The target was a nucleotidyltransferase from Campylobacterales, or possibly one domain of it: MNEKELILHKLILLKPEISKEYHITSIALFGSFARGEQTPNSDVDVLVDFSDTPDLLRFIELEEKIKAVLGRNVDLVPRRKLRAELFEQIENEKIAV

The starting binder was a nanobody, numbered sequentially rather than by an antibody scheme: QVQLQESGGGLVQAGGSLRLSCATSTHSFRIKYAAWFRQAPGKEREFVAVLSWSWGITDYANSVKNRFTISRDNAKNTVYLQMNSLKPEDTAVYYCAALVSPRDTGEGPSDINWGQGTQVTVSS

A model of the two together, with the target as the first chain:
């Protein structure tokens, strides 16, 4: 199982718990891991959307929880905070969980 | 290991501006978030602003929105807080904070680090 497939598998398993606890409506992998272009130092980029946006401490808590499961640094990006010029690129490369 | 040094505080009249700087030294670590907090006498430390290092996403406490701006300069390893339209209720010690992780993948939990603080006093 390659790195992308392992990460996706772990996110799929984690999704029900974190979606309920943090009111997540969608999760997707994007960035270098989604493109298969990651290096050993690459962070795992995760796109997330919420029905009820968490405050900063809850958001960091969620990101750290995902980091602990994946064993890699994670950049958790709220979709509503994403700059418009990046929408097309990310929509084309993302892999829904 | 992680060193955070604030500067730029001082005394300013209401309606004035100040820019706080936070020099960072993170040789063995990487910054995930940089933030500013403040603490007025007799009050708990409260959130002011945060910046996501990788994506540049920012957020602010409601009390400072549209008046304060957090930013960074990667070349100088410095985080800034531009404070405009200052009010007496902005008087506080301002702390720079950074959430850091080791540069290697997956090692242990991220750790929050604090600067020593810089006093901002806004007179009416």
């Amino acid at each position: 199982m390659n790195e992308k497939e392992l990460i996706l598998h772990k996110l799929i398993l984690l999704k029900p718990e974190i979606s309920k606890e943090y009111h997540i409506t969608s999760i997707a992998l994007f960035g270098s891991f989604a493109r298969g272009e990651q290096t050993p130092n690459s962070d795992v980029d995760v796109l997330v959307d919420f029905s009820d946006t968490p405050d900063l401490l809850r958001f960091i808590e969620l990101e750290e929880k995902i980091k602990a499961v994946l064993g890699r640094n994670v950049d958790l990006v709220p979709r509503r905070k994403l700059r418009a010029e990046l929408f097309e690129q990310i929509e084309n490369e993302k892999i829904a969980v | 290991q992680v060193q955070l040094q604030e500067s730029g505080g001082g005394l300013v009249q209401a309606g004035g501006s100040l820019r706080l700087s936070c020099a960072t030294s993170t040789h063995s670590f990487r910054i995930k978030y940089a933030a500013w907090f403040r603490q007025a006498p007799g009050k708990e430390r409260e959130f002011v602003a945060v910046l996501s290092w990788s994506w540049g996403i920012t957020d602010y406490a409601n009390s400072v929105k549209n008046r304060f701006t957090i930013s960074r300069d990667n070349a100088k390893n410095t985080v800034y807080l531009q404070m405009n339209s200052l009010k007496p209720e902005d008087t506080a010690v301002y702390y720079c904070a950074a959430l850091v992780s080791p540069r290697d993948t997956g090692e242990g939990p991220s750790d929050i680090n604090w600067g020593q603080g810089t006093q901002v006093t806004v007179s009416s």

Every structure and binding effect described here was computed, and nothing was measured.

The site combined a helical stretch of the target, carrying hydrophobic Leu56 and Ile60 and charged Glu63, Glu64 and Lys67, with neighbouring strands and loops. The nanobody met it with all three CDR loops and part of its framework. Each step was compared with the parent sequence, the best design up to then, and its swaps were kept only if it scored above that parent.

## Step 1: Position 33

Swapping tyrosine 33 to asparagine in CDR1 brought a large predicted loss. The tyrosine had rested against the target's Ile60 and Glu63 and hydrogen-bonded to that glutamate. The variant could not be placed reliably, perhaps because asparagine lacks the ring's reach and surface.

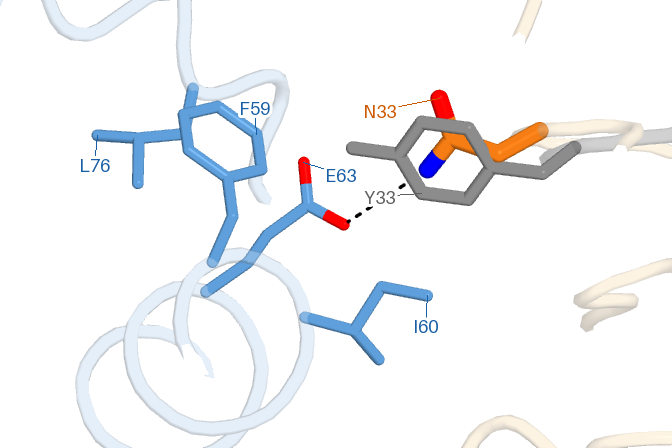
Tyrosine 33 to asparagine near Phe59, Ile60 and Glu63, with the old side chain gray, the new one orange and target residues blue. These views use one predicted model apiece and draw its polar contacts as dashes; some don't hold up in repeat predictions, and the text doesn't count them.

## Step 2: Position 106

Changing glycine 106 to alanine in CDR3 was predicted to be harmless, though no help. Glycine had only brushed the target's Gly71, Arg72 and Asn73, and alanine brushed Gly71. There seemed to be room for a methyl group but little for it to grip.

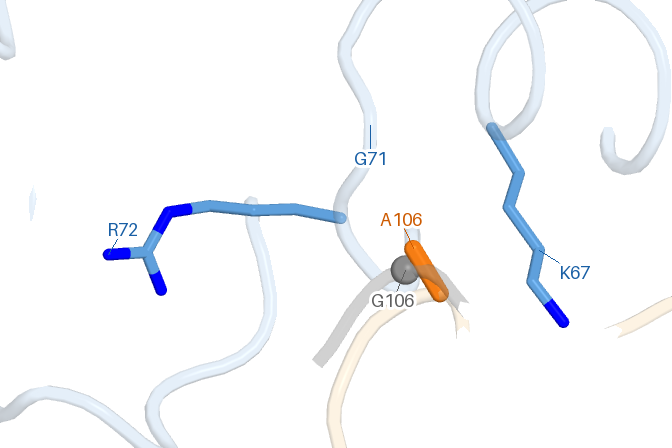
Glycine 106 to alanine beside target Lys67, Gly71 and Arg72.

## Step 3: Positions 33, 101 and 104

Tyrosine 33 to aspartate, serine 101 to threonine and aspartate 104 to glycine together scored far below the parent sequence. No dependable pose emerged. In CDR3, Ser101 had only grazed the target and Asp104 had held no lasting contact. Suspicion therefore fell on trading the ring for a negative charge near the target's Glu63, although that swap was not isolated.

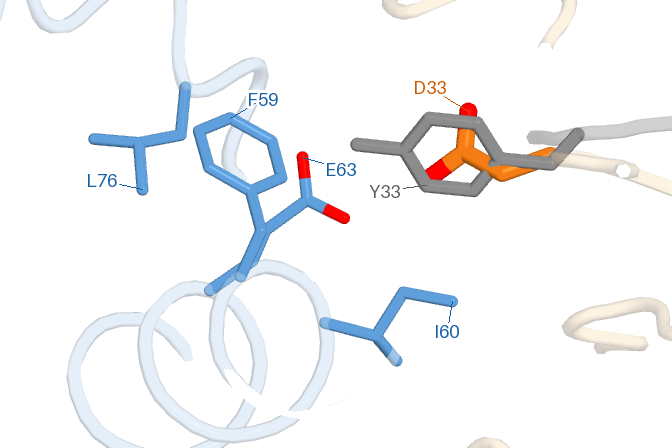
Tyrosine 33 to aspartate beside target Phe59, Ile60 and Glu63.

## Step 4: Positions 30, 105 and 106

With arginine 30 to glycine, threonine 105 to tyrosine and glycine 106 to proline, the design was expected to be a much weaker binder. Its placement was uncertain. Arg30 in CDR1 had formed a salt bridge with the target's Asp43, while the CDR3 pair had made only glancing contact. The missing charge, the added bulk or proline's rigidity could each have contributed.

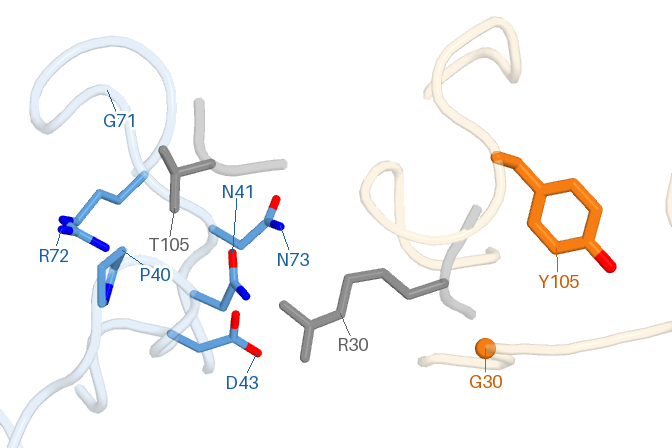
Arginine 30 to glycine and threonine 105 to tyrosine near target Asn41, Asp43 and Arg72.

## Step 5: Position 109

Proline 109 to serine in CDR3 left predicted binding about level. Both residues skimmed the target's Glu64 and Lys67. Elsewhere, the binder's Trp55 gained packing and a hydrogen bond with the target's Asp45, without any clear benefit.

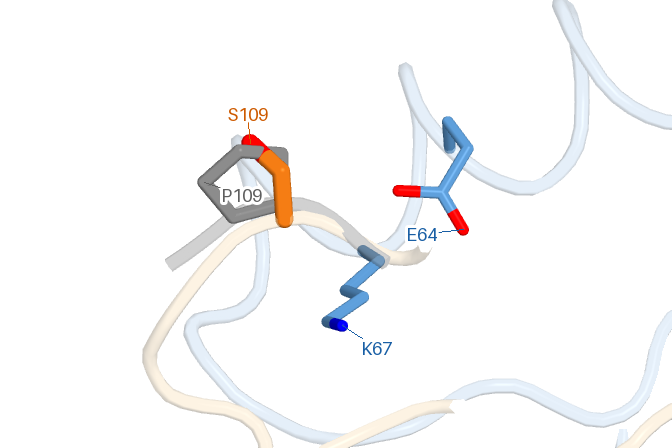
Proline 109 to serine beside target Glu64 and Lys67.

## Step 6: Positions 99, 104 and 109

Leucine 99 to valine, aspartate 104 to glycine and proline 109 to glutamate, all in CDR3, scored alongside the parent sequence. Valine preserved leucine's hydrophobic contact with the target's Ile60. The new glycine lightly touched Asn41 and Asn73, and glutamate, like proline, only skirted Glu64 and Lys67.

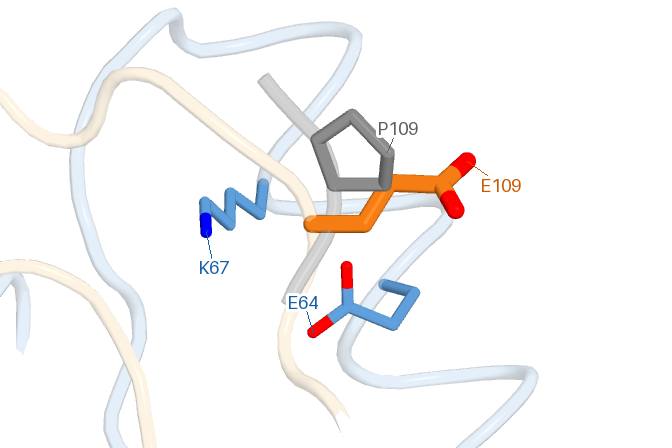
Proline 109 to glutamate beside target Glu64 and Lys67.

## Step 7: Position 110

The swap of serine 110 to phenylalanine in CDR3 was predicted to be harmful. Serine had hydrogen-bonded to the target's Glu64 and Lys67 through its side chain, and to Glu64 through its backbone. The variant had no trustworthy pose, but a bulky ring without a hydroxyl plausibly suited this charged spot poorly.

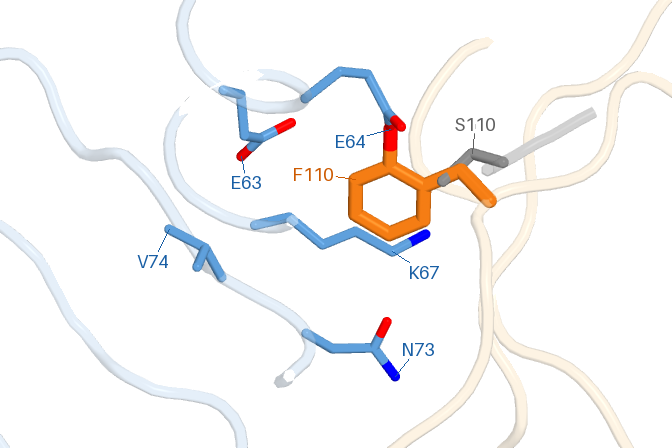
Serine 110 to phenylalanine near target Glu63, Glu64 and Lys67.

## Step 8: Position 103

Arginine 103 to asparagine in CDR3 produced neither a predicted gain nor a loss. Neither residue engaged the target consistently. The binder's Lys32 lost its salt bridge to the target's Glu64, apparently at little cost.

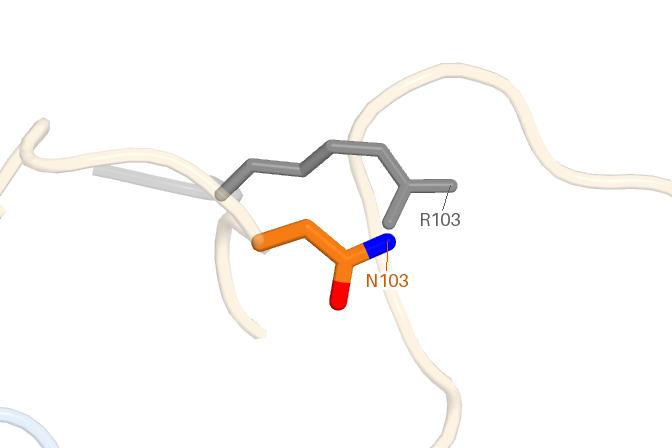
Arginine 103 to asparagine, with no target residue near enough to draw.

## Step 9: Position 33

Tyrosine 33 to leucine scored far below the parent sequence. Leucine could in principle have covered the target's Ile60, but it had neither a flat ring nor a hydroxyl for Glu63. The complex could not be modelled convincingly, suggesting that hydrophobicity alone was not enough.

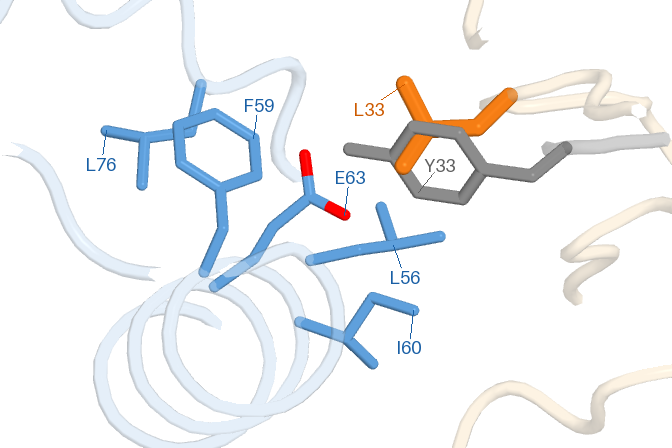
Tyrosine 33 to leucine near target Phe59, Ile60 and Glu63.

## Step 10: Position 110

Replacing serine 110 with arginine gave a predicted loss. Arginine might have paired with the target's Glu64, but Lys67, serine's other partner, carries a like charge. The pose was left unresolved. Taken with phenylalanine, this suggested a preference for a small hydrogen-bonding side chain.

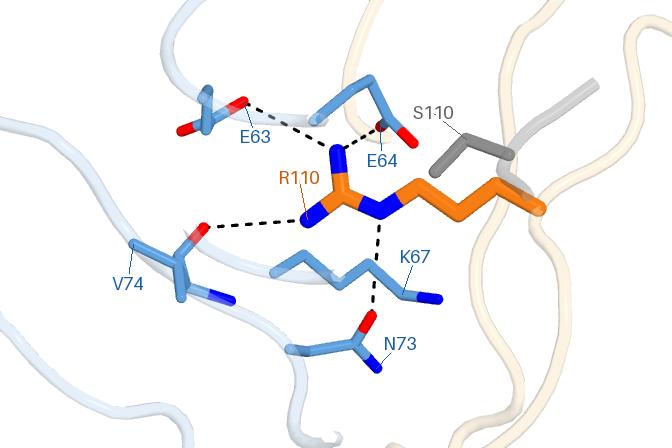
Serine 110 to arginine near target Glu63, Glu64 and Lys67.

## Step 11: Position 33

After tyrosine 33 to alanine, the design was expected to be a weaker binder. It too lacked a reliable pose, and a methyl group could hardly replace the ring against the target's Ile60 and Glu63. The contacts did not explain why this loss was smaller than with asparagine or leucine.

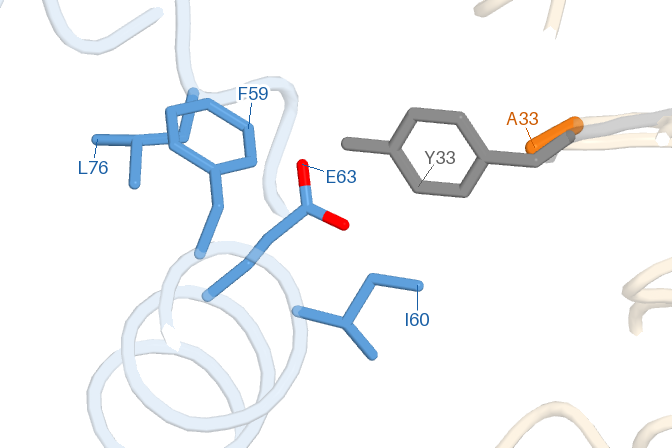
Tyrosine 33 to alanine, laid onto the earlier pose, near target Phe59, Ile60 and Glu63.

## Step 12: Position 106

Glycine 106 to tyrosine made little predicted difference. The ring lay against the target's Arg72, which glycine had only brushed, while the salt bridge from the binder's Lys32 to Glu64 disappeared. An added contact at this edge did not amount to a better design.

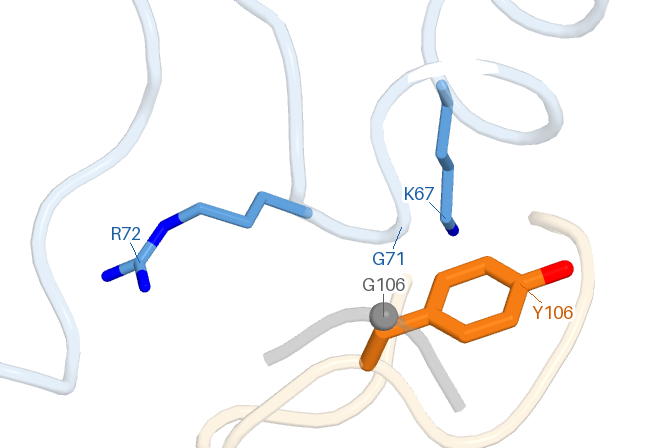
Glycine 106 to tyrosine beside target Lys67, Gly71 and Arg72.

## Step 13: Position 108

Glycine 108 to valine in CDR3 was predicted to be helpful, and the variant became the parent sequence. Glycine's backbone had hydrogen-bonded to the target's Lys67, whereas valine merely grazed Asn73, and the pose shifted. The binder's Tyr33 reached the target's Leu56, Phe47 moved from Leu56 to Leu57, and Val50 also met Leu57. The Lys32 bridge to Glu64 and the binder's Ser54 bond to Asp75 were lost. Any benefit probably came from this repacking, since valine itself touched so little.

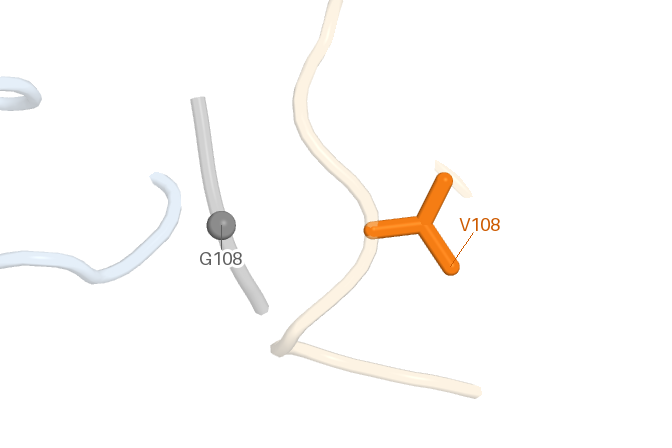
Glycine 108 to valine, with the old binder laid onto the new pose and no target residue near enough to draw.

## Step 14: Positions 102, 106 and 110

Proline 102 to glutamate, glycine 106 to serine and serine 110 to alanine scored below the new parent sequence. In that parent, Pro102 had grazed the target's Asn73, Gly106 had made backbone hydrogen bonds with Asn41 and Asn73, and Ser110 had bonded to Glu64. The variant found no secure placement. Losing the hydroxyl or disturbing the CDR3 backbone might have been responsible, but the swaps were not separated.

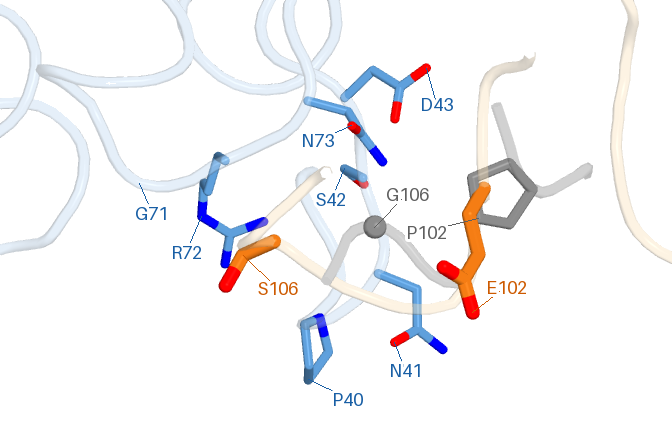
Glycine 106 to serine and proline 102 to glutamate, laid onto the earlier pose, near target Asn41, Arg72 and Asn73.

## Step 15: Positions 51, 104 and 111

Leucine 51 to phenylalanine in CDR2, with aspartate 104 to serine and aspartate 111 to leucine in CDR3, brought a predicted gain, and all three were kept. None of the new residues held a lasting contact. Leu51's slight touch on the target's Leu56 and Asp104's backbone bond to Asn41 were gone, and Asp111 had had no steady partner.

The pose moved again. The binder's framework residues Phe37 and Phe47 settled against Leu56, and Ser54 regained Asp75, while Tyr33 left Leu56 and both Phe47 and Val50 left Leu57. The effect seemed indirect, and no single swap could be credited.

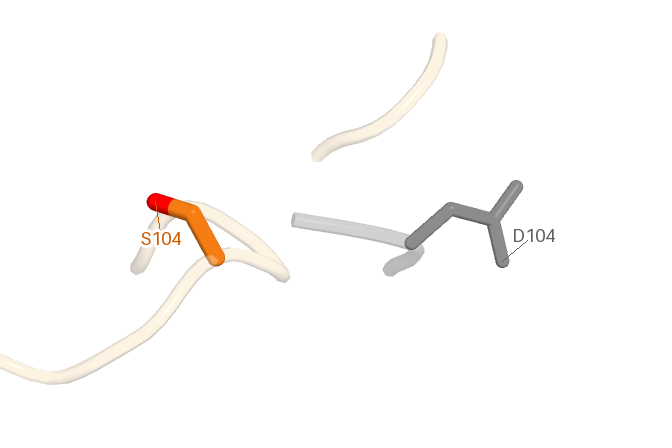
Aspartate 104 to serine, with the old binder laid onto the new pose and no target residue near enough to draw.

## Step 16: Position 52

With serine 52 to methionine in CDR2, the design was expected to be a stronger binder, and the swap was kept. Serine had made no consistent contact, while methionine lay against the target's Phe59. Its long, flexible, nonpolar side chain probably reached aromatic surface that serine could not.

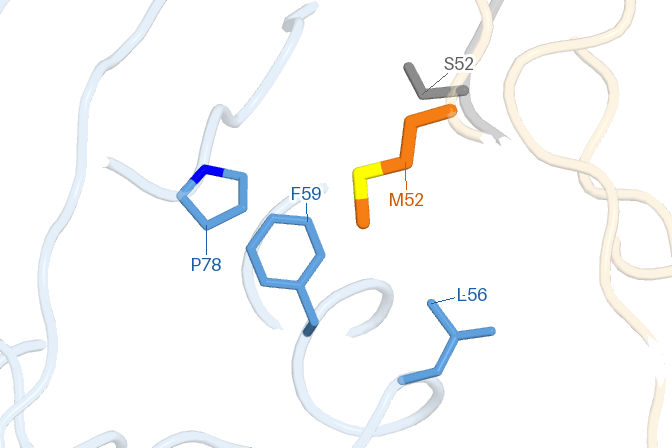
Serine 52 to methionine beside target Leu56, Phe59 and Pro78.

## What the target wanted

The best design overall carried Phe51, Met52, Ser104, Val108 and Leu111, and scored far above the start, with a confidently modelled interface: QVQLQESGGGLVQAGGSLRLSCATSTHSFRIKYAAWFRQAPGKEREFVAVFMWSWGITDYANSVKNRFTISRDNAKNTVYLQMNSLKPEDTAVYYCAALVSPRSTGEVPSLINWGQGTQVTVSS

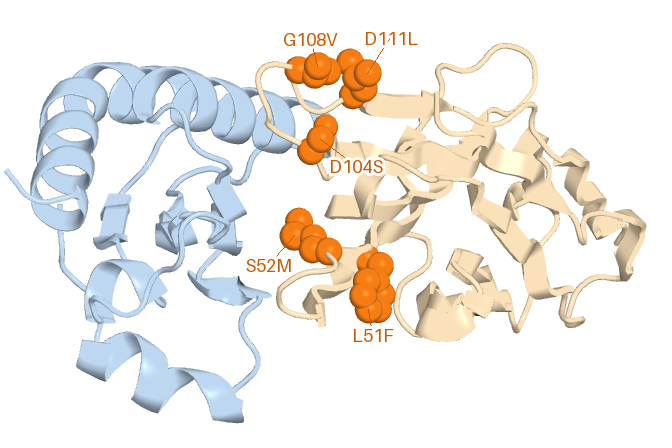
The whole final complex, with the target pale blue, the binder pale orange and side chains that differ from the start as orange spheres.

The predictions favored broad nonpolar cover of the target's Leu56, Leu57, Phe59 and Ile60, supplied by the binder's Tyr33, Phe37, Phe47, Val50, Met52, Leu99 and Ile112. The binder's Trp55 covered another patch, including Phe30, Val77, Leu86 and Ile90, though it was never varied.

Around these lay matched polar partners: the binder's Arg30 with the target's Asp43, Lys32 with Glu63, Ser54 with Asp75, Asp59 with Lys81, and Ser110 with Glu64 and Lys67. Of these binder residues, only Ser110 was changed on its own.

Above all, the predictions favored tyrosine at 33, offering a ring and a hydroxyl, a small hydrogen-bonding residue at 110, and a long nonpolar one at 52. Valine at 108 seemed to help through the pose, while positions 103 and 109 tolerated the swaps tried. The changes to avoid were smaller, non-aromatic side chains at 33 and bulky ones at 110.